Stepwise changes to a minibinder against a DUF302 domain-containing protein

The target was a DUF302 domain-containing protein from Candidatus Thorarchaeota.

Target sequence: MSFEDTVKRVEALSEEEGFTVLLIRAMHGMFKKKLGIDDYPKRTLILACSADLAKKAMDVSADMSLLMPCSFVVSEEDGKVIVSHSSIMKMGVELGFAPEGPMKPVIEETGERVHKVWDRL

Starting minibinder, the initial template: SRDFDIAARYLPEVAFDGDPNVTPEMKAEVERLAHLLIAYILDPKKSKERSDKIKSTLRKIYGFAGNKKQAENIIEGLSYILALANRAMN

Backbone model:
């Protein structure tokens, strides 16, 4: 599946699994436009939020709002198209914005929903 | 790494792009955020001081945002750095 087709599929699956896609950015295009960099590999961020998961995270710590939203990352690496997920739920714990214990159920529920997107690629 | 150098250049460039009223203070806070996050990725030692500095810098930056476009640009740049952090830690 091509890079462009993968971006479209991740967007569609994210919406089917209850995320709202807020922003899609081709970072390689932005780096060319803003920084004059012509050789950055294809990498697109798909900024996706689930209102229910966002609320749960903020109920644990209001400071989690500073890191939202999560993103899926579609990258072209070594001739392959790779889909990854940047979890701000995990990052919030790592950066000390929220306590690990209360965040654990939120991290797990987020992971389950992301996994459903991954399994359908 | 190259991705960290790009992140440090990009966030200040995009955050307030096209704003005729951007100040040196606004740009300095965005640059500070990028460096604080990159420093954390390179040496991930938790402390309340580091967390408080990152939080206060983020609050200032979002406090400077005067419109939806600026807020979206900040979120985009932040999300890129956090994606780098996620990749580096995994």
């Amino acid at each position: 599946m091509s890079f462009e087709d993968t971006v479209k599929r991740v967007e569609a699956l994210s919406e089917e699994e209850g995320f709202t896609v807020l922003l899609i950015r081709a970072m390689h295009g932005m780096f060319k436009k803003k920084l004059g960099i012509d050789d950055y590999p294809k990498r697109t961020l798909i900024l996706a939020c689930s209102a229910d998961l966002a609320k749960k995270a903020m109920d644990v710590s209001a400071d989690m709002s500073l890191l939202m939203p999560c993103s899926f990352v579609v990258s072209e690496e070594d001739g392959k198209v790779i889909v990854s997920h940047s979890s701000i739920m995990k990052m919030g714990v790592e950066l000390g914005f929220a306590p690990e214990g209360p965040m654990k159920p939120v991290i797990e529920e987020t992971g389950e929903r992301v996994h459903k997107v991954w399994d359908r690629l | 790494s190259r991705d960290f150098d790009i992140a440090a250049r990009y966030l200040p460039e995009v955050a307030f792009d096209g704003d005729p009223n951007v100040t040196p203070e606004m740009k300095a806070e965005v640059e500070r955020l990028a460096h604080l996050l990159i420093a954390y990725i390179l040496d991930p030692k938790k402390s309340k001081e580091r967390s408080d500095k990152i939080k206060s810098t983020l609050r200032k930056i979002y406090g400077f945002a005067g419109n939806k476009k600026q807020a979206e640009n900040i979120i985009e740049g932040l999300s890129y750095i956090l994606a780098l952090a996620n990749r580096a830690m995994n």

All structures and binding effects described here were computational predictions, not experimental measurements.

Step 1 introduced p.Ala83Leu in binder helix 4, where alanine only grazed target Val73 and Ser86. Predicted binding was on par with that of the template, which was retained. Leucine rested more fully against both residues, but binder Asn86 lost its contact with target Ser86, possibly offsetting the gain.

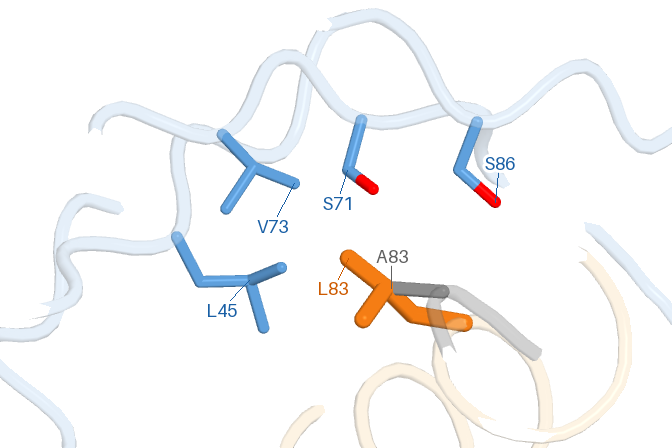
Binder p.Ala83Leu with target Leu45, Ser71, Val73 and Ser86; close-ups show the old side chain in gray, the new in orange and target residues in blue. Only one of the repeated predictions is pictured each time, with dashes for its possible hydrogen bonds; the text goes by what most predictions agree on, which may be fewer bonds.

Step 2 made p.Asn86Asp in helix 4, where asparagine lay against target Ser86. If tested, this variant was expected to come out level with the template, and it was not kept. The similarly sized aspartate held the same contact, and its charge found no partner.

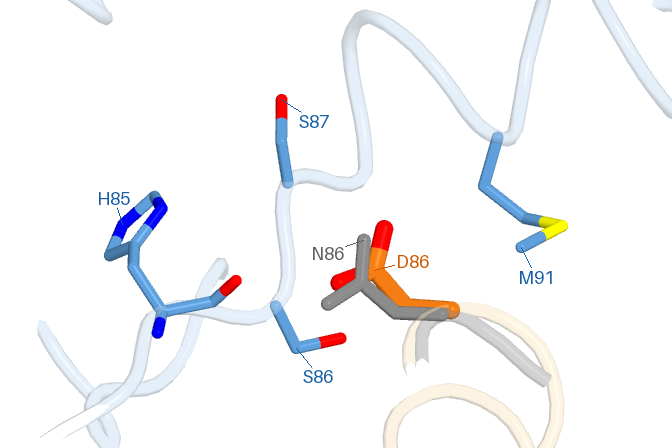
Binder p.Asn86Asp with target His85, Ser86, Ser87 and Met91.

In step 3, p.Asp3Ile replaced a helix 1 residue that hydrogen-bonded to target Tyr40 and formed a salt bridge with target Arg43. The takeaway was that predicted binding held steady, and the template stood. Isoleucine only brushed those residues, suggesting that the polar links contributed little net strength.

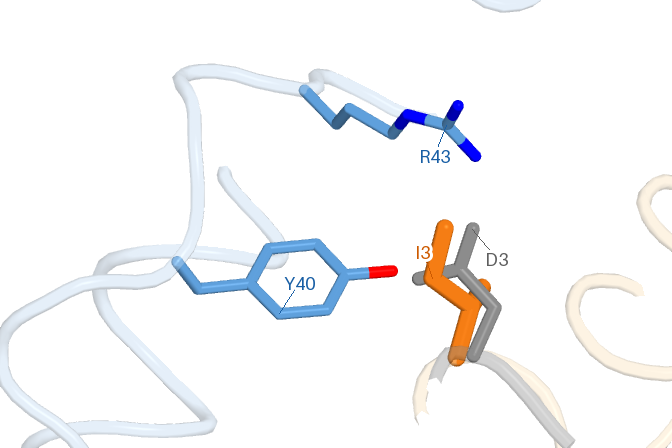
Binder p.Asp3Ile with target Tyr40 and Arg43.

Step 4 returned to the asparagine beside target Ser86 with p.Asn86Gln. In the model, this appeared to leave the binder no better or worse at binding, and it was set aside. Glutamine reached target Ser87 and hydrogen-bonded to the backbone of target His85 and Ser87. Such bonds may only have repaid the cost of displacing water.

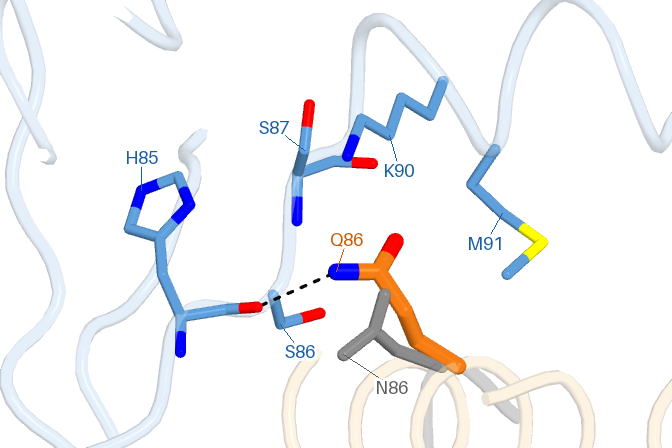
Binder p.Asn86Gln with target His85, Ser86, Ser87, Lys90 and Met91.

Step 5 examined p.Glu13Tyr in helix 1, where glutamate leaned on target Leu35. The computed verdict was neutral for binding, and glutamate stayed. Tyrosine touched target Lys34 as well as Leu35, but binder Arg9 lost its hold on Leu35, so one contact may simply have replaced another.

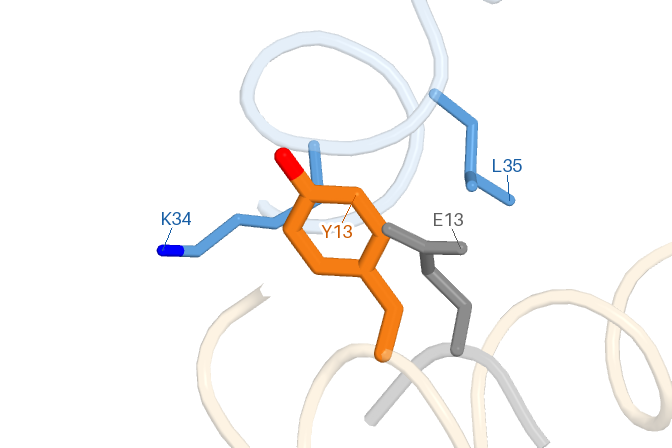
Binder p.Glu13Tyr with target Lys34 and Leu35.

Step 6 applied p.Ile75Phe to a helix 4 residue that sat against target Pro69. According to the prediction, this made the binder worse at holding the target, and isoleucine was retained. Phenylalanine kept Pro69 and added target Leu47, so the contacts did not explain the decline. The rigid ring may have fitted the space poorly.

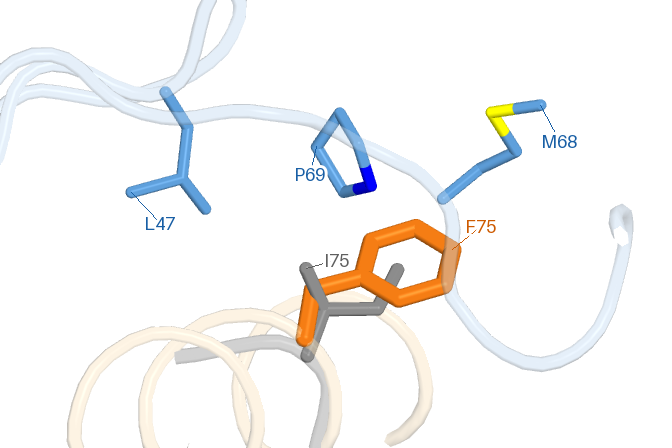
Binder p.Ile75Phe with target Leu47, Met68 and Pro69.

In step 7, p.Arg9Tyr altered a helix 1 residue resting on target Leu35. Modelled binding afterwards matched that of the template, which remained in place. Tyrosine met the same leucine, and its ring apparently served as well as the hydrocarbon stem of arginine.

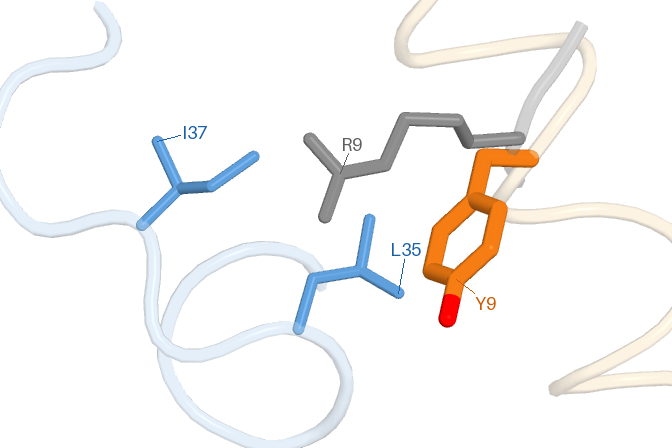
Binder p.Arg9Tyr with target Leu35 and Ile37.

Step 8 combined p.Ser51Arg in helix 3 with p.Leu78Phe in helix 4. Serine had hydrogen-bonded to the backbone of target Leu95 and touched target Gly96, while leucine skimmed target Leu66. The pair was expected to finish level with the template in a test, and neither change was kept. Arginine lay against Leu95 without the hydrogen bond, and phenylalanine met target Leu67. Binder Lys46, Ile54 and Lys55 lost packing against target Glu94, Phe97 and Leu66, respectively, so gains and losses may have cancelled.

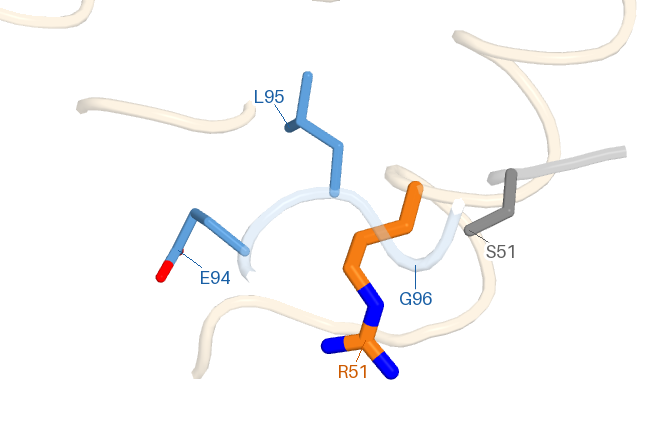
Binder p.Ser51Arg with target Glu94, Leu95 and Gly96.

Step 9 made p.Arg9Lys, again at the arginine on target Leu35. The upshot was steady predicted binding and an unaltered template. Lysine preserved the contact, as tyrosine had, suggesting that this position needed only some nonpolar surface to lay against the leucine.

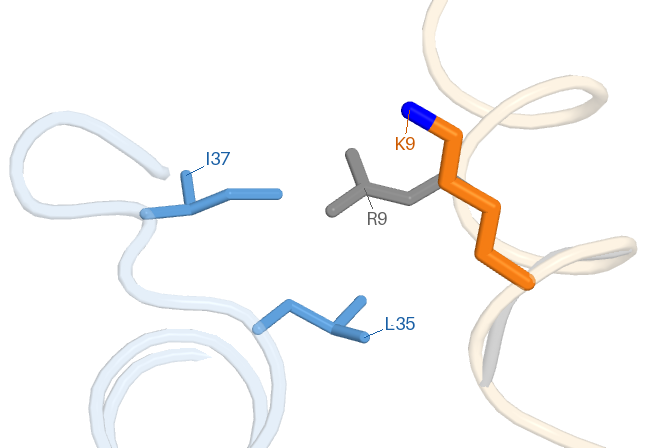
Binder p.Arg9Lys with target Leu35 and Ile37.

Step 10 paired p.Val22Ala, at a loop position without lasting target contact, with p.Asn86Tyr, at the asparagine touching target Ser86. In the model, the pair appeared to leave the binder better at binding, and this variant became the template. Ala22 also stayed clear of the target, whereas tyrosine spread across target Ser86, Ser87 and Met91. A ring reaching the nonpolar methionine was a plausible cause, although this step could not separate the two changes.

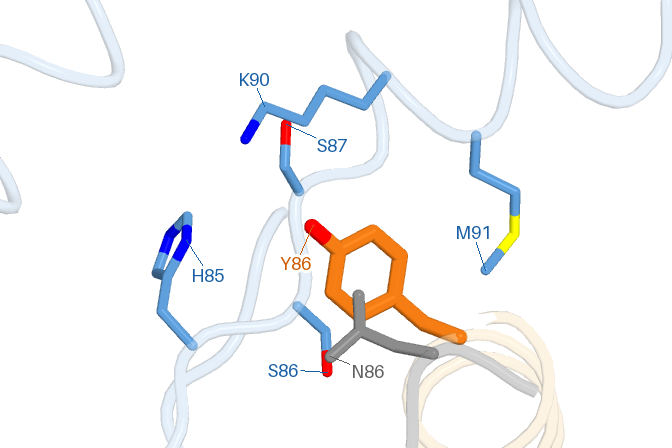
Binder p.Asn86Tyr with target His85, Ser86, Ser87, Lys90 and Met91.

Step 11 introduced p.Tyr86Gln, replacing the ring that covered target Ser86, Ser87 and Met91. The computed verdict was destabilizing for binding, so tyrosine stayed. Glutamine touched both serines and hydrogen-bonded to the Ser87 backbone but missed Met91, and several contacts shifted elsewhere. Because Ala22 was present in both designs, the comparison supported a contribution from tyrosine itself, probably through packing that asparagine, aspartate and glutamine had not supplied.

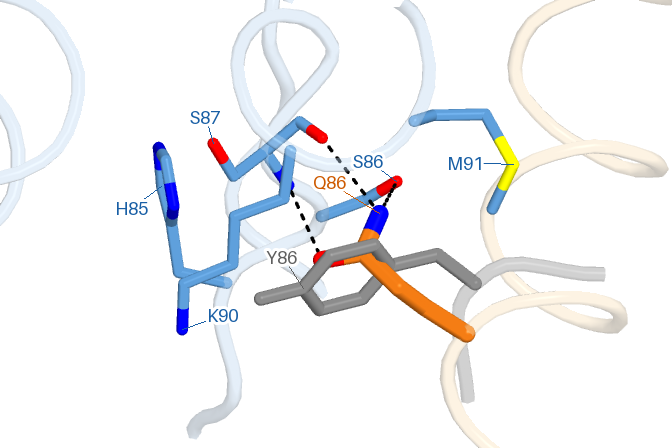
Binder p.Tyr86Gln with target His85, Ser86, Ser87, Lys90 and Met91.

Step 12 combined p.Ile6Ser in helix 1 with p.Tyr80Glu in helix 4. Isoleucine had nestled against target Phe31, Ile37 and Tyr40. Tyrosine had touched target Met27, Phe31 and Leu45 and hydrogen-bonded to target Tyr40 and Arg43. According to the prediction, the pair made the binder far worse at holding the target, and it was discarded. Serine made no lasting contact. Glutamate kept Met27 and Leu45 and formed a salt bridge with target Arg25, but lost Phe31 and the tyrosine's hydrogen bonds. Stripping nonpolar cover from around Phe31 was the likely cost, though neither change was isolated.

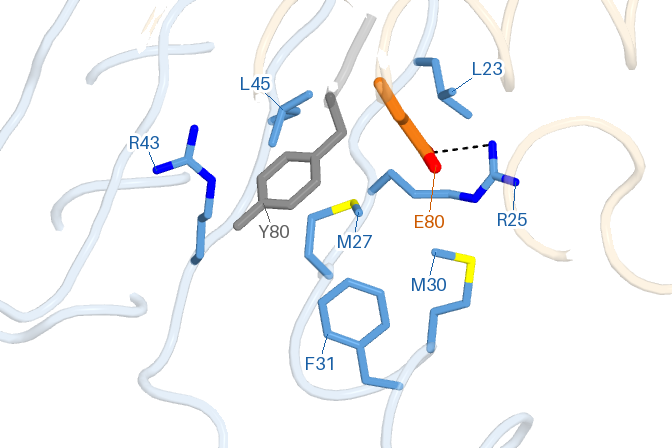
Binder p.Tyr80Glu with target Arg25, Met27, Phe31, Arg43 and Leu45, among others.

Step 13 joined p.Glu13Tyr, at the glutamate on target Leu35, with p.Arg87Tyr in helix 4, where arginine formed a salt bridge with target Glu77 while lying near the like-charged target Arg43. Predicted binding was worse than that of the template, which was retained. Tyr13 touched target Lys34, binder Asp17 lost its salt bridge to that lysine, and Tyr87 had no stable target contact. Since p.Glu13Tyr alone had been neutral in the starting design, suspicion fell mainly on the lost Glu77 bridge.

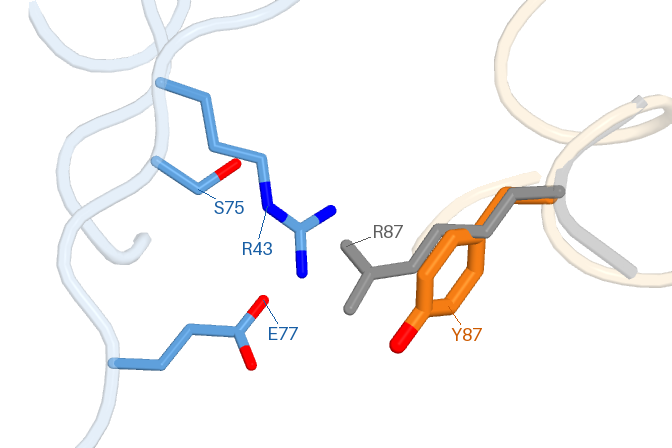
Binder p.Arg87Tyr with target Arg43, Ser75 and Glu77.

In step 14, p.Ser51His replaced the serine that hydrogen-bonded to the target Leu95 backbone and touched target Gly96. If tested, the variant was expected to draw level with the template, and it was not adopted. Histidine contacted both residues without the hydrogen bond, while binder Lys46 traded a bond to the target Val93 backbone for a salt bridge with target Glu94. As in step 8, the serine's bond seemed replaceable.

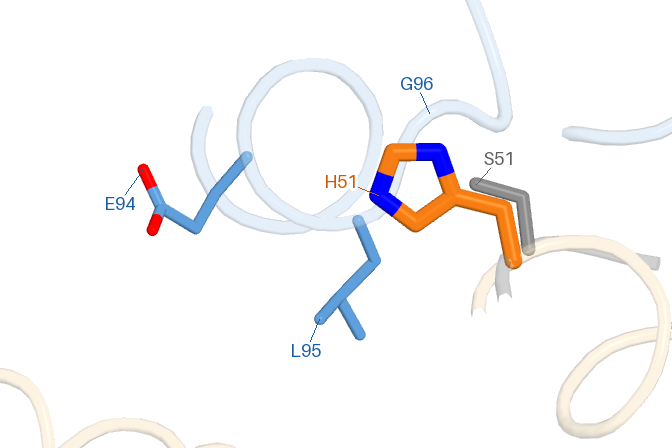
Binder p.Ser51His with target Glu94, Leu95 and Gly96.

Step 15 made p.Glu76Gln in helix 4, where glutamate lay against target Leu23 and Arg25 and formed a salt bridge with the latter. In short, predicted binding held steady, and glutamate stayed. Glutamine kept both neighbors and added target Met27, while binder Tyr62 gained a hydrogen bond to the target Leu66 backbone. The charge thus appeared dispensable, or its loss was compensated.

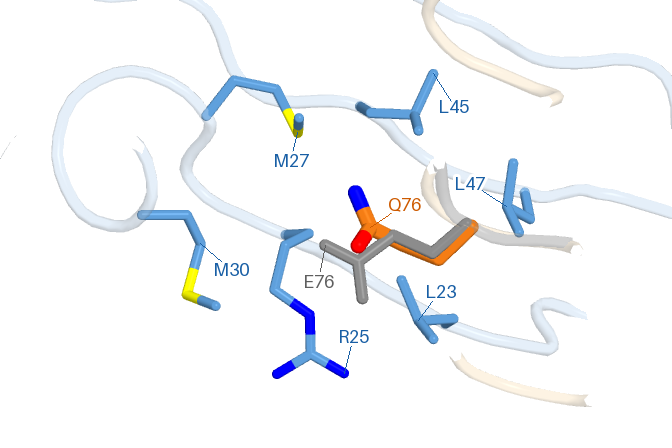
Binder p.Glu76Gln with target Leu23, Arg25 and Met27, among others.

Step 16 combined p.Tyr10Phe in helix 1 with p.Ala83Leu. Tyrosine had rested on target Met27, Met30, Phe31 and Lys34, and alanine had grazed target Ser71, Val73 and Ser86. In the model, the pair appeared to leave the binder worse at binding, and neither change was kept. Phenylalanine held the same partners, leucine met target Leu45 and Val73, and binder Tyr40 lost a hydrogen bond to target Glu94. The earlier neutrality of p.Ala83Leu hinted at a role for the Tyr10 hydroxyl, but the template had since changed and the contacts offered no clear explanation.

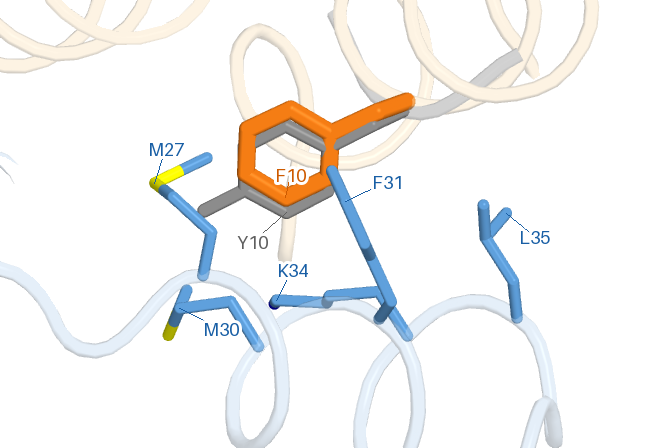
Binder p.Tyr10Phe with target Met27, Met30, Phe31, Lys34 and Leu35.

Step 17 introduced p.Gly66Thr in the loop between binder helices 3 and 4, where glycine had no lasting target contact. The computed verdict was stabilizing for binding, and the variant became the template. Threonine made no lasting contact either. Elsewhere, binder Ile41 and Ile54 settled against target Leu95, and binder Lys46 formed a salt bridge with target Glu94 as binder Tyr40 released it. The effect was presumably indirect, perhaps because a less flexible loop repositioned the helices.

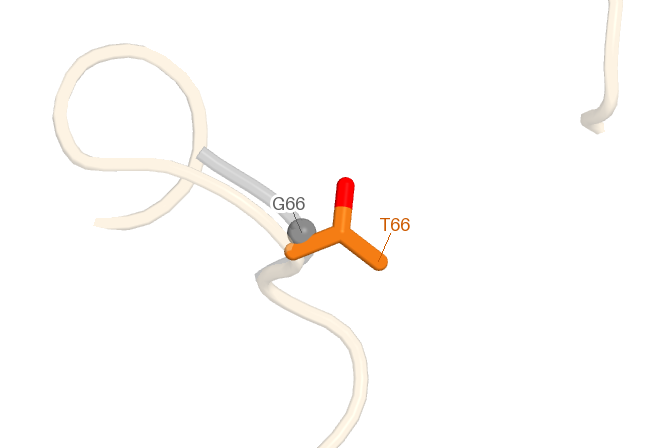
Binder p.Gly66Thr, with no target residue near enough to be drawn.

Step 18 paired p.Glu76Trp with p.Tyr80Lys. Glutamate had touched target Leu23 and formed a salt bridge with target Arg25, while tyrosine had covered target Met27 and Phe31 and hydrogen-bonded to target Tyr40 and Arg43. According to the prediction, the pair made the binder far worse at holding the target, and it was dropped. Tryptophan kept both neighbors without the bridge, and lysine retained only Met27. As step 15 had tolerated losing that bridge, removal of Tyr80, shared with step 12, was the likelier cause, although tryptophan's bulk could also have mattered.

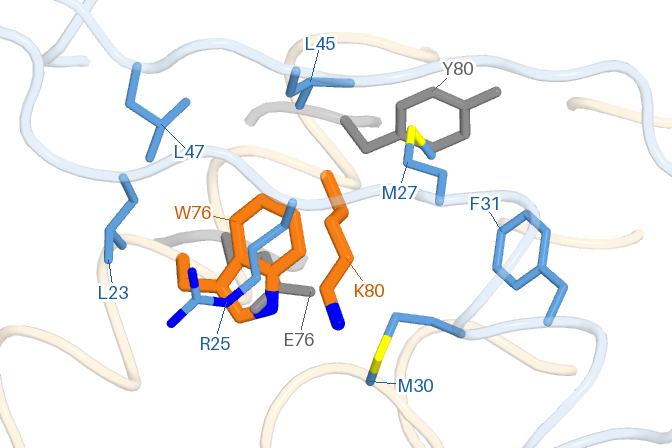
Binder p.Glu76Trp and p.Tyr80Lys with target Leu23, Arg25, Met27 and Phe31, among others.

The best design came from step 17 and carried p.Val22Ala, p.Gly66Thr and p.Asn86Tyr. It was predicted to bind far better than the starting design, with a confidently modelled interface.

Final sequence: SRDFDIAARYLPEVAFDGDPNATPEMKAEVERLAHLLIAYILDPKKSKERSDKIKSTLRKIYGFATNKKQAENIIEGLSYILALAYRAMN

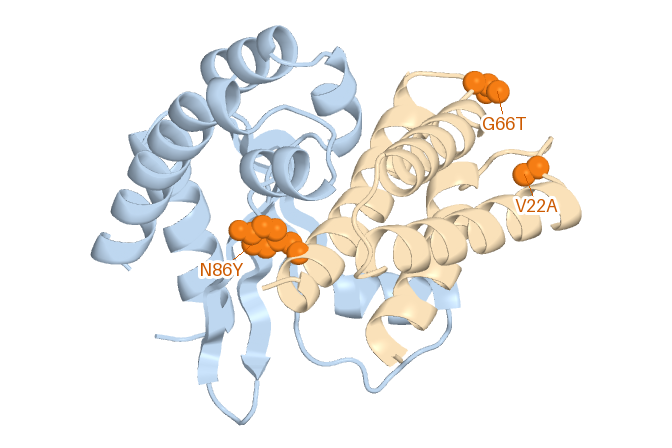
The final complex, with the target in pale blue, the binder in pale orange and side chains differing from the start as orange spheres.

Overall, the predictions favored large nonpolar or aromatic side chains over the target's hydrophobic patches. Binder Ile6, Tyr10 and Tyr80 surrounded target Phe31, with Tyr80 also hydrogen-bonding to target Tyr40 and Arg43, and binder Tyr86 reached target Met91. Binder Ile41, Ile54, Leu58 and Leu82 covered target Leu66, Leu67, Met91, Leu95 and Phe97, though these positions were never varied. Threonine was preferred to glycine at binder position 66, away from the target.

Among the salt bridges probed, that of binder Arg87 with target Glu77 seemed most worth keeping, while binder positions 3, 9, 13, 51 and 76 each tolerated a different side chain. The predictions disfavored phenylalanine at binder position 75 and glutamine in place of Tyr86. Less certainly, because the changes came in pairs, they argued against phenylalanine at position 10, serine at position 6 and, above all, a charged residue in place of Tyr80.